Side-chain changes in a nanobody directed at a Bacillota ATP-binding protein

A largely helical site on an ATP-binding protein from Bacillota poses a mixed chemical problem: exposed hydrophobic side chains lie among acidic and basic ones, and a binder must cover the former without stranding the latter away from water. Here a script changes a nanobody in successive mutants, each built on and compared with the best design so far, the incumbent. Every structure and binding effect described is a computational prediction, not a measurement.

Target sequence: METVSLVIPSDPKYVTTLRLVTASIARKMGFDIEAVDDLRVCVSEAVNYLFPFNDQIQVKFSEEEDRIVITIIAKAPFDDSKEGRLHRMIMESLLDGVEDREDGLVLSKGL

Starting nanobody: QVQLQESGGGLVQAGGSLRLSCAASGNIDSLYILGWYRQAPGKEREFVAAIFRGGRTLYADSVKGRFTISRDNAKNTVYLQMNSLKPEDTAVYYCASFLDGYWGQGTQVTVSS

In silico complex, binder last:
Amino acid sequence: METVSLVIPSDPKYVTTLRLVTASIARKMGFDIEAVDDLRVCVSEAVNYLFPFNDQIQVKFSEEEDRIVITIIAKAPFDDSKEGRLHRMIMESLLDGVEDREDGLVLSKGL
Amino acid sequence: QVQLQESGGGLVQAGGSLRLSCAASGNIDSLYILGWYRQAPGKEREFVAAIFRGGRTLYADSVKGRFTISRDNAKNTVYLQMNSLKPEDTAVYYCASFLDGYWGQGTQVTVSS
Repeated sequence: METVSLVIPSDPKYVTTLRLVTASIARKMGFDIEAVDDLRVCVSEAVNYLFPFNDQIQVKFSEEEDRIVITIIAKAPFDDSKEGRLHRMIMESLLDGVEDREDGLVLSKGL
Repeated sequence: QVQLQESGGGLVQAGGSLRLSCAASGNIDSLYILGWYRQAPGKEREFVAAIFRGGRTLYADSVKGRFTISRDNAKNTVYLQMNSLKPEDTAVYYCASFLDGYWGQGTQVTVSS
């Protein structure tokens, strides 16, 4: 799969757009409905965590073997607050990988 | 637009129980993951529990074993059964739509010693 990239303003109304793009890509890759819903949740949790720190967020979708890889590029003061840990906990309960980067997050899930 | 209305808060002695309810309305995505945050005076809002439409649940470590989240999809209502309450559970409890990042007005829970 080619890399698909989306840039959204940090505004709640665009979270719905991001979820739709996520669902479309995940379905084309062959994820079932439950996995698609898990991915939509994780993308929403990630951007909700990052909105206070950014004017806009870039999200890249790629495939590694039979895994979707979602790279979120944004300013993230690494925040070990209770809220930051909550978003992390939800994502980790639903994904195979959640990796912190200096400039964002990398999310992954296998077919 | 998602609408969330909490009820069931009140004053209870330590060791007691309360059941919170949240009446929800909205589109299918807004109602997919519902749950609860809480905020005590002078503290950050913290996650309490969440429930997926399919029945999967998540709990904060501080409430596991004491709180039970459930939902009635026919009524679009979410419940939080809170048992073995401690003074540390005193907070405003907010019903939330996790996919949209919305929450209601909150209901006060006060646990006295």

Numbering is sequential along each chain and follows no antibody scheme. In the starting model, binder Phe47, Phe52, Leu58 and Phe98 cover a patch formed by target Leu86, Met89, Ile90 and Leu94, while binder Tyr32 and Leu99 meet target Val41.

The first mutant carries G101K in CDR3, where the glycine makes no lasting contact with the target. Where this change is made, predicted affinity climbs, and the mutant becomes the incumbent. Lys101 grazes target Glu83, and binder Phe52 gains contact with target Ser93. A positive charge near the glutamate plausibly helps, even without close packing.

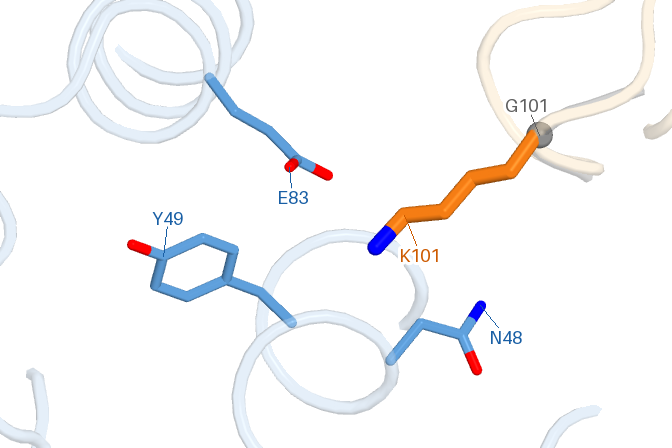
G101K, with the old residue in gray laid onto the new pose, the new side chain in orange, and target Asn48, Tyr49 and Glu83 in blue. Only one of the repeated predictions is pictured each time, with dashes for its possible hydrogen bonds; only those that persist from model to model count as bonds in the text.

G54S adds a small polar side chain in CDR2, at a glycine with no steady target partner. Carrying it, the binder is expected to attach with about equal firmness, so the change is not kept. Ser54 rests against target Glu34, a contact that apparently brings no net benefit in this setting.

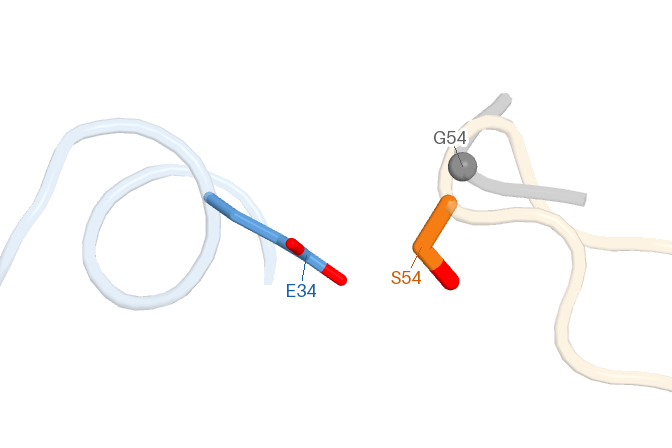
G54S shown with target Glu34.

L99Y replaces the CDR3 leucine that lies against target Val41 and Glu45. Carrying it, the modelled complex appears less stable than the incumbent. Tyr99 instead leans on target Arg19 and hydrogen-bonds to it. The new bond probably fails to repay the loss of the leucine's fit against the helix.

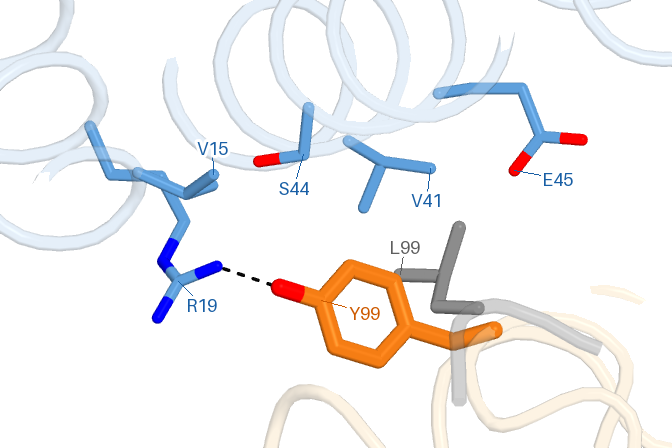
L99Y shown with target Val15, Arg19, Val41, Ser44 and Glu45.

The next mutant combines D29E, I33L, R56I and F98I. In CDR1, Asp29 forms salt bridges with target Arg19 and Arg40, and Ile33 brushes target Val41 and Ile90. Arg56 in CDR2 pairs with target Asp38 and hydrogen-bonds to the backbone of target Ser93, while Phe98 in CDR3 rests on target Leu86. Where these changes are made, computed affinity climbs, and all four are carried forward. On the target, Glu29 keeps only the Arg40 bridge, Leu33 settles onto Ile90, Ile56 skims Ser93 and Leu94, and Ile98 skims Leu86 and Ile90. Binder Phe52 leaves target Ser93. Better hydrophobic fit may outweigh the lost ion pairs, but this mutant alone cannot assign the credit.

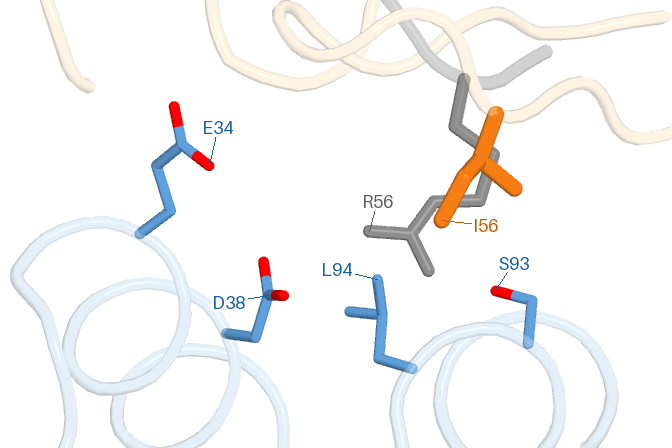
R56I shown with target Glu34, Asp38, Ser93 and Leu94.

E29S removes the CDR1 carboxylate that bridges to target Arg40. The binder is predicted to attach about as firmly as before, and Glu29 stays. Ser29 finds no steady partner, and binder Tyr32 loses its contact with target Asp37 and its bond to the backbone of target Asp38. The bridge seems to be worth little, perhaps because water competes for both charges.

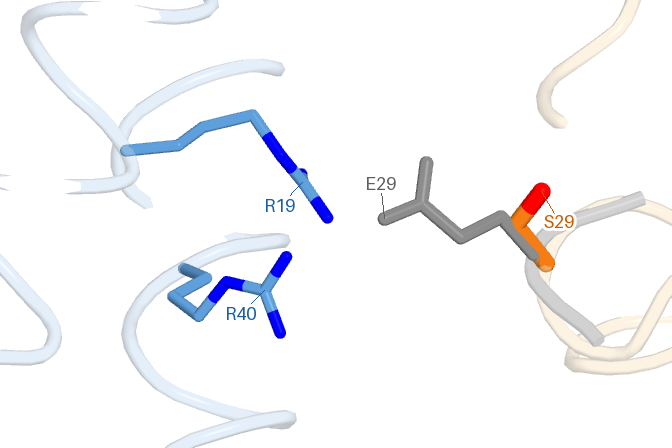
E29S shown with target Arg19 and Arg40.

L58T alters the CDR2 leucine that covers target Ile90. Carrying it, the modelled complex appears far less stable than the incumbent. Thr58 lies against target Met89 instead. Binder Phe47 and Phe52 gain contact with target Met89 and Ser93, respectively, while binder Tyr32 loses the same contacts as with E29S. Since that loss is tolerated there, the likelier cause is that the shorter, more polar threonine no longer reaches target Ile90.

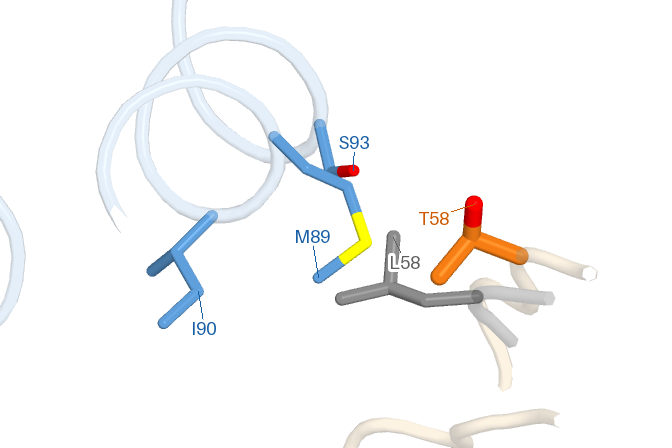
L58T shown with target Met89, Ile90 and Ser93.

L33I restores the starting residue at a CDR1 position where leucine also sits on target Ile90. Where it is made, predicted affinity slips. Ile33 still meets that residue, and binder Phe52 gains target Ser93, so the contacts do not explain the decline. Branching closer to the backbone may fit less well, and the reversal suggests that I33L contributes to the earlier combined gain.

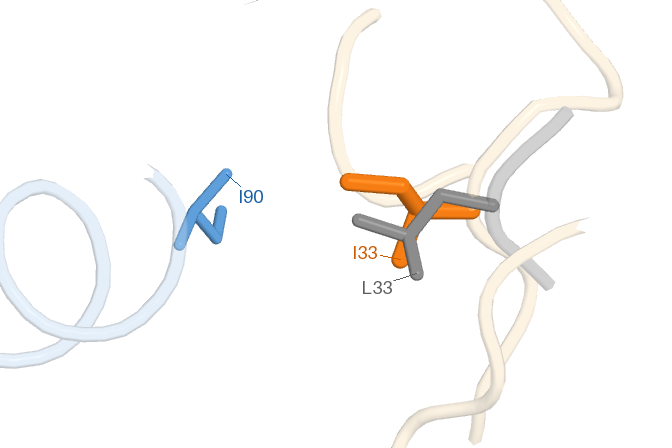
L33I shown with target Ile90.

Y32A, L33F, R53F and L99P are made together. Binder Tyr32 lies against target Asp37 and Val41 and hydrogen-bonds to the side chain and backbone of target Asp38. Leu33 meets target Ile90, Arg53 in CDR2 pairs with target Asp37, and Leu99 meets target Val41 and Glu45. Carrying these changes, the binder is expected to attach far less firmly. It cannot be placed reliably on the target, so its new contacts are unknown. Lost polar bonds, added bulk or a proline-constrained loop could each be responsible.

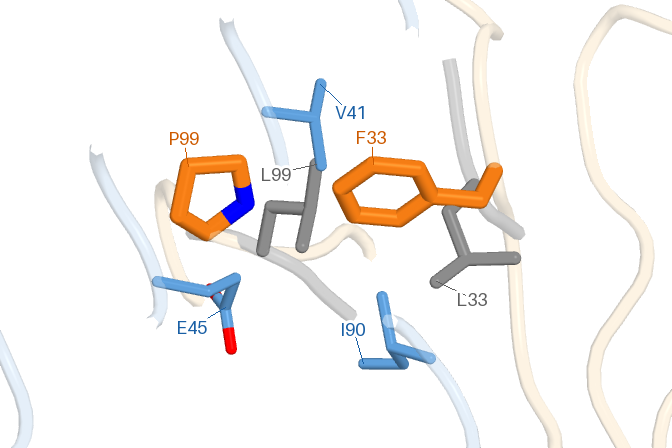
L99P and L33F, laid onto the earlier design's pose, with target Val41, Glu45 and Ile90.

L99D puts an acid in place of the leucine on target Val41 and Glu45. The computed complex appears far less stable than the incumbent, and again no trustworthy arrangement emerges. Aspartate would presumably give up nonpolar contact while bringing a negative charge close to target Glu45.

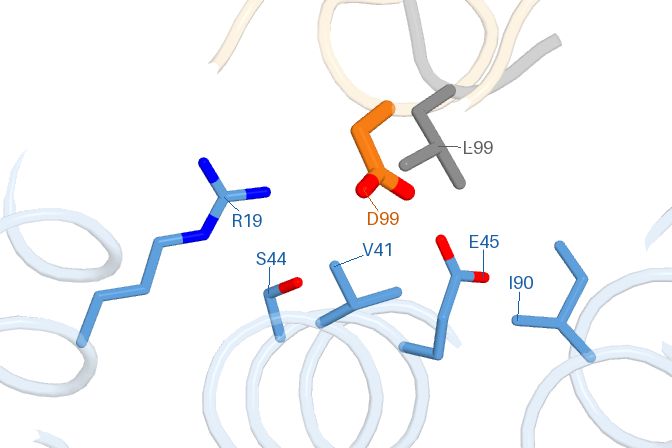
L99D shown with target Arg19, Val41, Ser44, Glu45 and Ile90.

F52S removes the CDR2 ring that spans target Ile90 and Leu94. Where it is made, modelled affinity slips. Ser52 only just reaches target Leu94. Binder Ile56 and Leu58 pick up contact with target Leu94 and Ser93, respectively, and binder Tyr32 loses its bond to the backbone of target Asp38. The neighbors apparently cannot replace the ring's broad nonpolar surface.

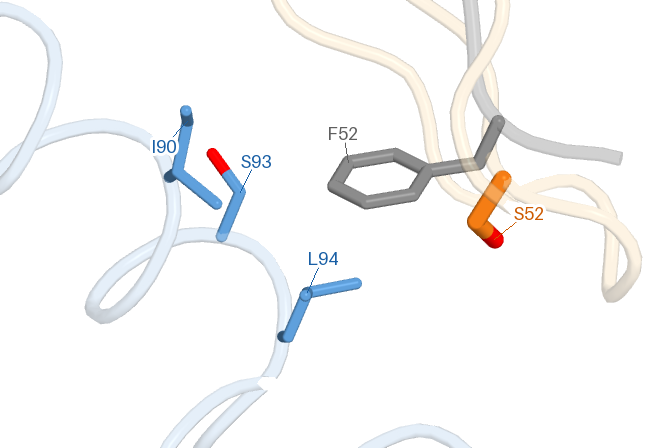
F52S shown with target Ile90, Ser93 and Leu94.

G54S returns on an incumbent that has since acquired D29E, I33L, R56I and F98I, and whose Gly54 still lacks a steady contact. Carrying it, the binder is predicted to attach more firmly, and this mutant becomes the incumbent. Ser54 touches target Glu34 only lightly, which hardly explains the gain. The difference from the earlier attempt suggests a dependence on context, possibly the replacement of nearby binder Arg56.

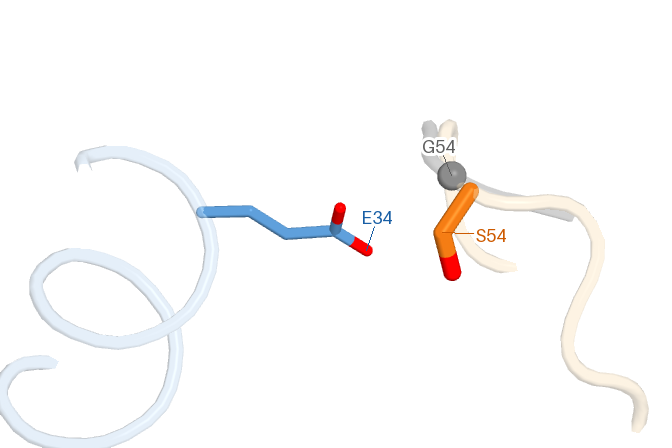
G54S shown beside target Glu34.

I98F brings back the original CDR3 ring where isoleucine skims target Leu86 and Ile90. Carrying it, the modelled complex appears less stable than the incumbent. Phe98 presses on target Leu86 but no longer touches target Ile90. The smaller aliphatic side chain may sit better between the two, which supports a share for F98I in the combined gain.

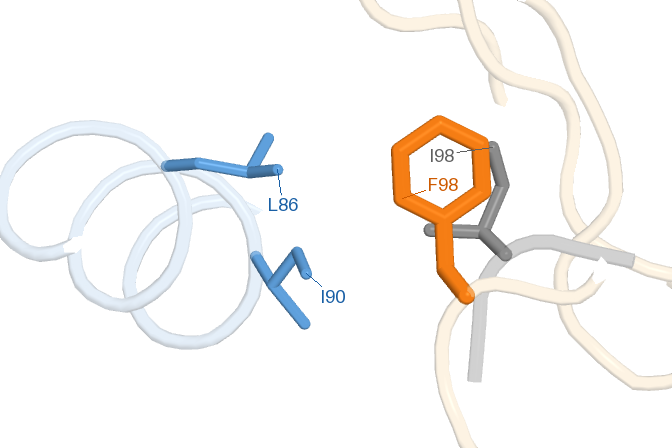
I98F shown with target Leu86 and Ile90.

S54T adds a methyl group to the CDR2 serine that grazes target Glu34. Where it is made, predicted affinity slips. Thr54 makes fuller contact with the glutamate, so, as in the first G54S mutant, closer contact is no benefit in itself. The branched side chain may strain the loop or hinder hydration of the acid.

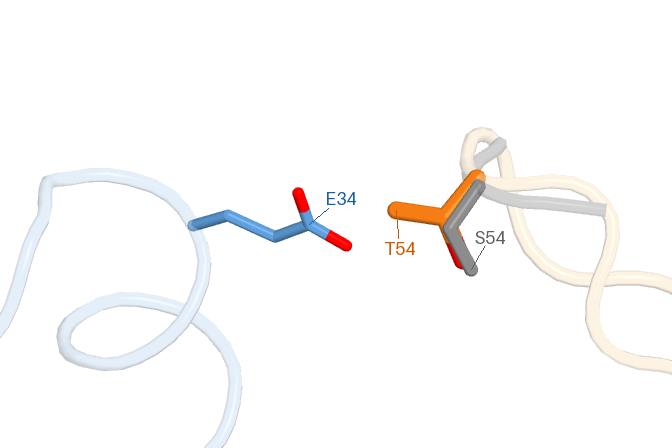
S54T shown with target Glu34.

F52S is now made alongside Ser54, in an incumbent whose Phe52 rests on target Leu94. Carrying it, the binder is expected to attach far less firmly. Ser52 brushes target Asp38 and Leu94. Binder Ser54 moves against target Glu34 and hydrogen-bonds to target Asp38, and binder Glu29 meets target Arg19. These polar additions seem a poor substitute for covering the target leucine.

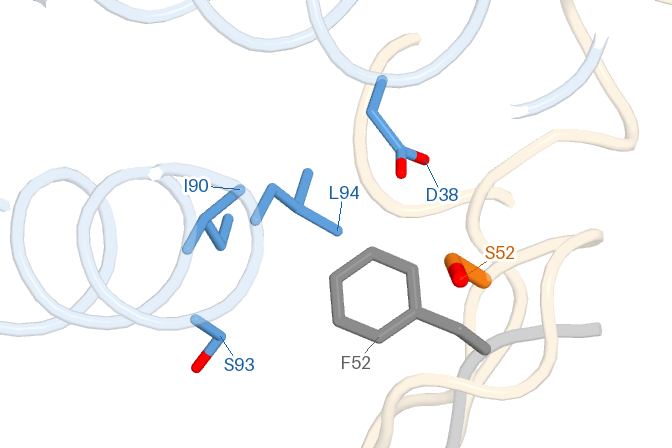
F52S shown with target Asp38, Ile90, Ser93 and Leu94.

Another mutant joins I28L and E29D in CDR1 with G55R in CDR2 and I98F in CDR3. Of the old residues, only Ile98 now touches the target consistently, and lightly, at Leu86 and Ile90. The computed complex appears far less stable than the incumbent. Asp29 bridges to target Arg19 and Arg40, Phe98 rests on target Leu86, and Leu28 and Arg55 find no steady partner. I98F is unfavorable alone, but the contacts do not account for the larger loss here.

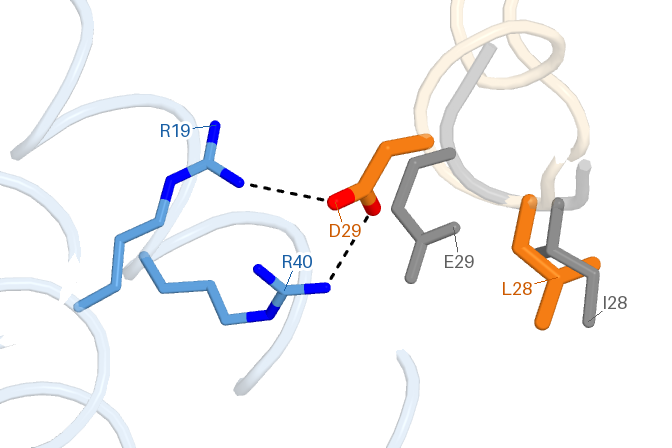
E29D and I28L shown with target Arg19 and Arg40.

L99K substitutes a base for the leucine against target Val41 and Glu45. Where it is made, predicted affinity falls steeply. Lys99 lies near the like charge of target Arg19. Repulsion probably compounds the loss of the leucine's packing, a loss that could also explain the tyrosine and aspartate results.

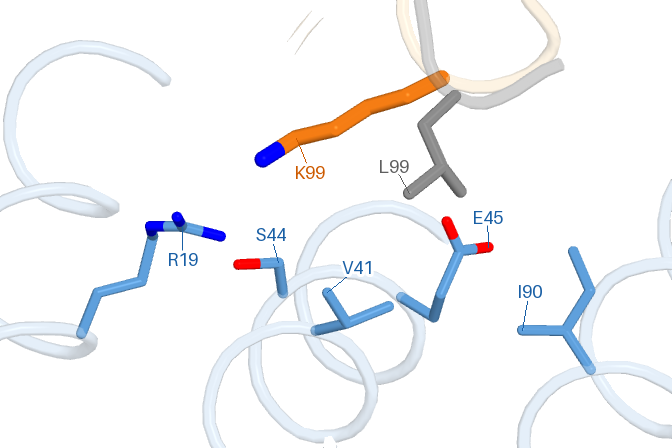
L99K shown with target Arg19, Val41, Ser44, Glu45 and Ile90.

The best design overall carries D29E, I33L, G54S, R56I, F98I and G101K. It is predicted to bind far better than the starting nanobody, with moderate confidence in the modelled interface.

Final sequence: QVQLQESGGGLVQAGGSLRLSCAASGNIESLYLLGWYRQAPGKEREFVAAIFRSGITLYADSVKGRFTISRDNAKNTVYLQMNSLKPEDTAVYYCASILDKYWGQGTQVTVSS

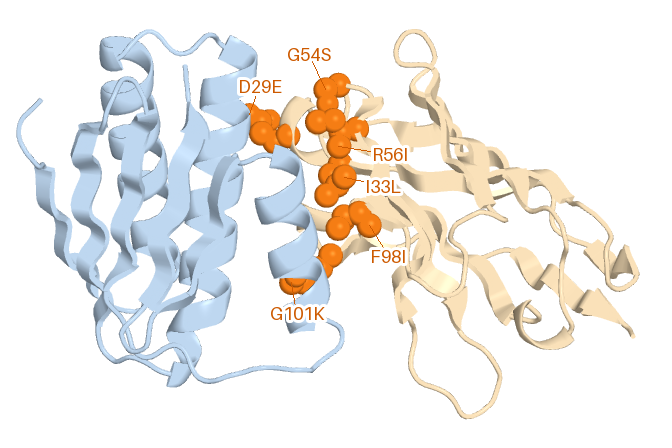
The whole final complex, with the target in pale blue, the binder in pale orange and side chains that differ from the start as orange spheres.

For this target, the predictions favor a well-fitted hydrophobic center: binder Leu33 and Leu58 on target Ile90, the Phe52 ring on target Leu94, Leu99 on target Val41 and Glu45, and isoleucine over phenylalanine at binder position 98. Around it, they favor Lys101, which pairs with target Glu83 in the final model, and, in this background, serine at binder position 54. Binder Tyr32 on target Asp37, Asp38 and Val41, Phe47 on target Leu86, and Glu46 paired with target Lys82 complete the interface, though none is tested alone. The salt bridge from binder position 29 appears dispensable. The predictions disfavor small polar residues at binder positions 52 and 58, branching next to the backbone at 33 and 54, and tyrosine or either charge at 99.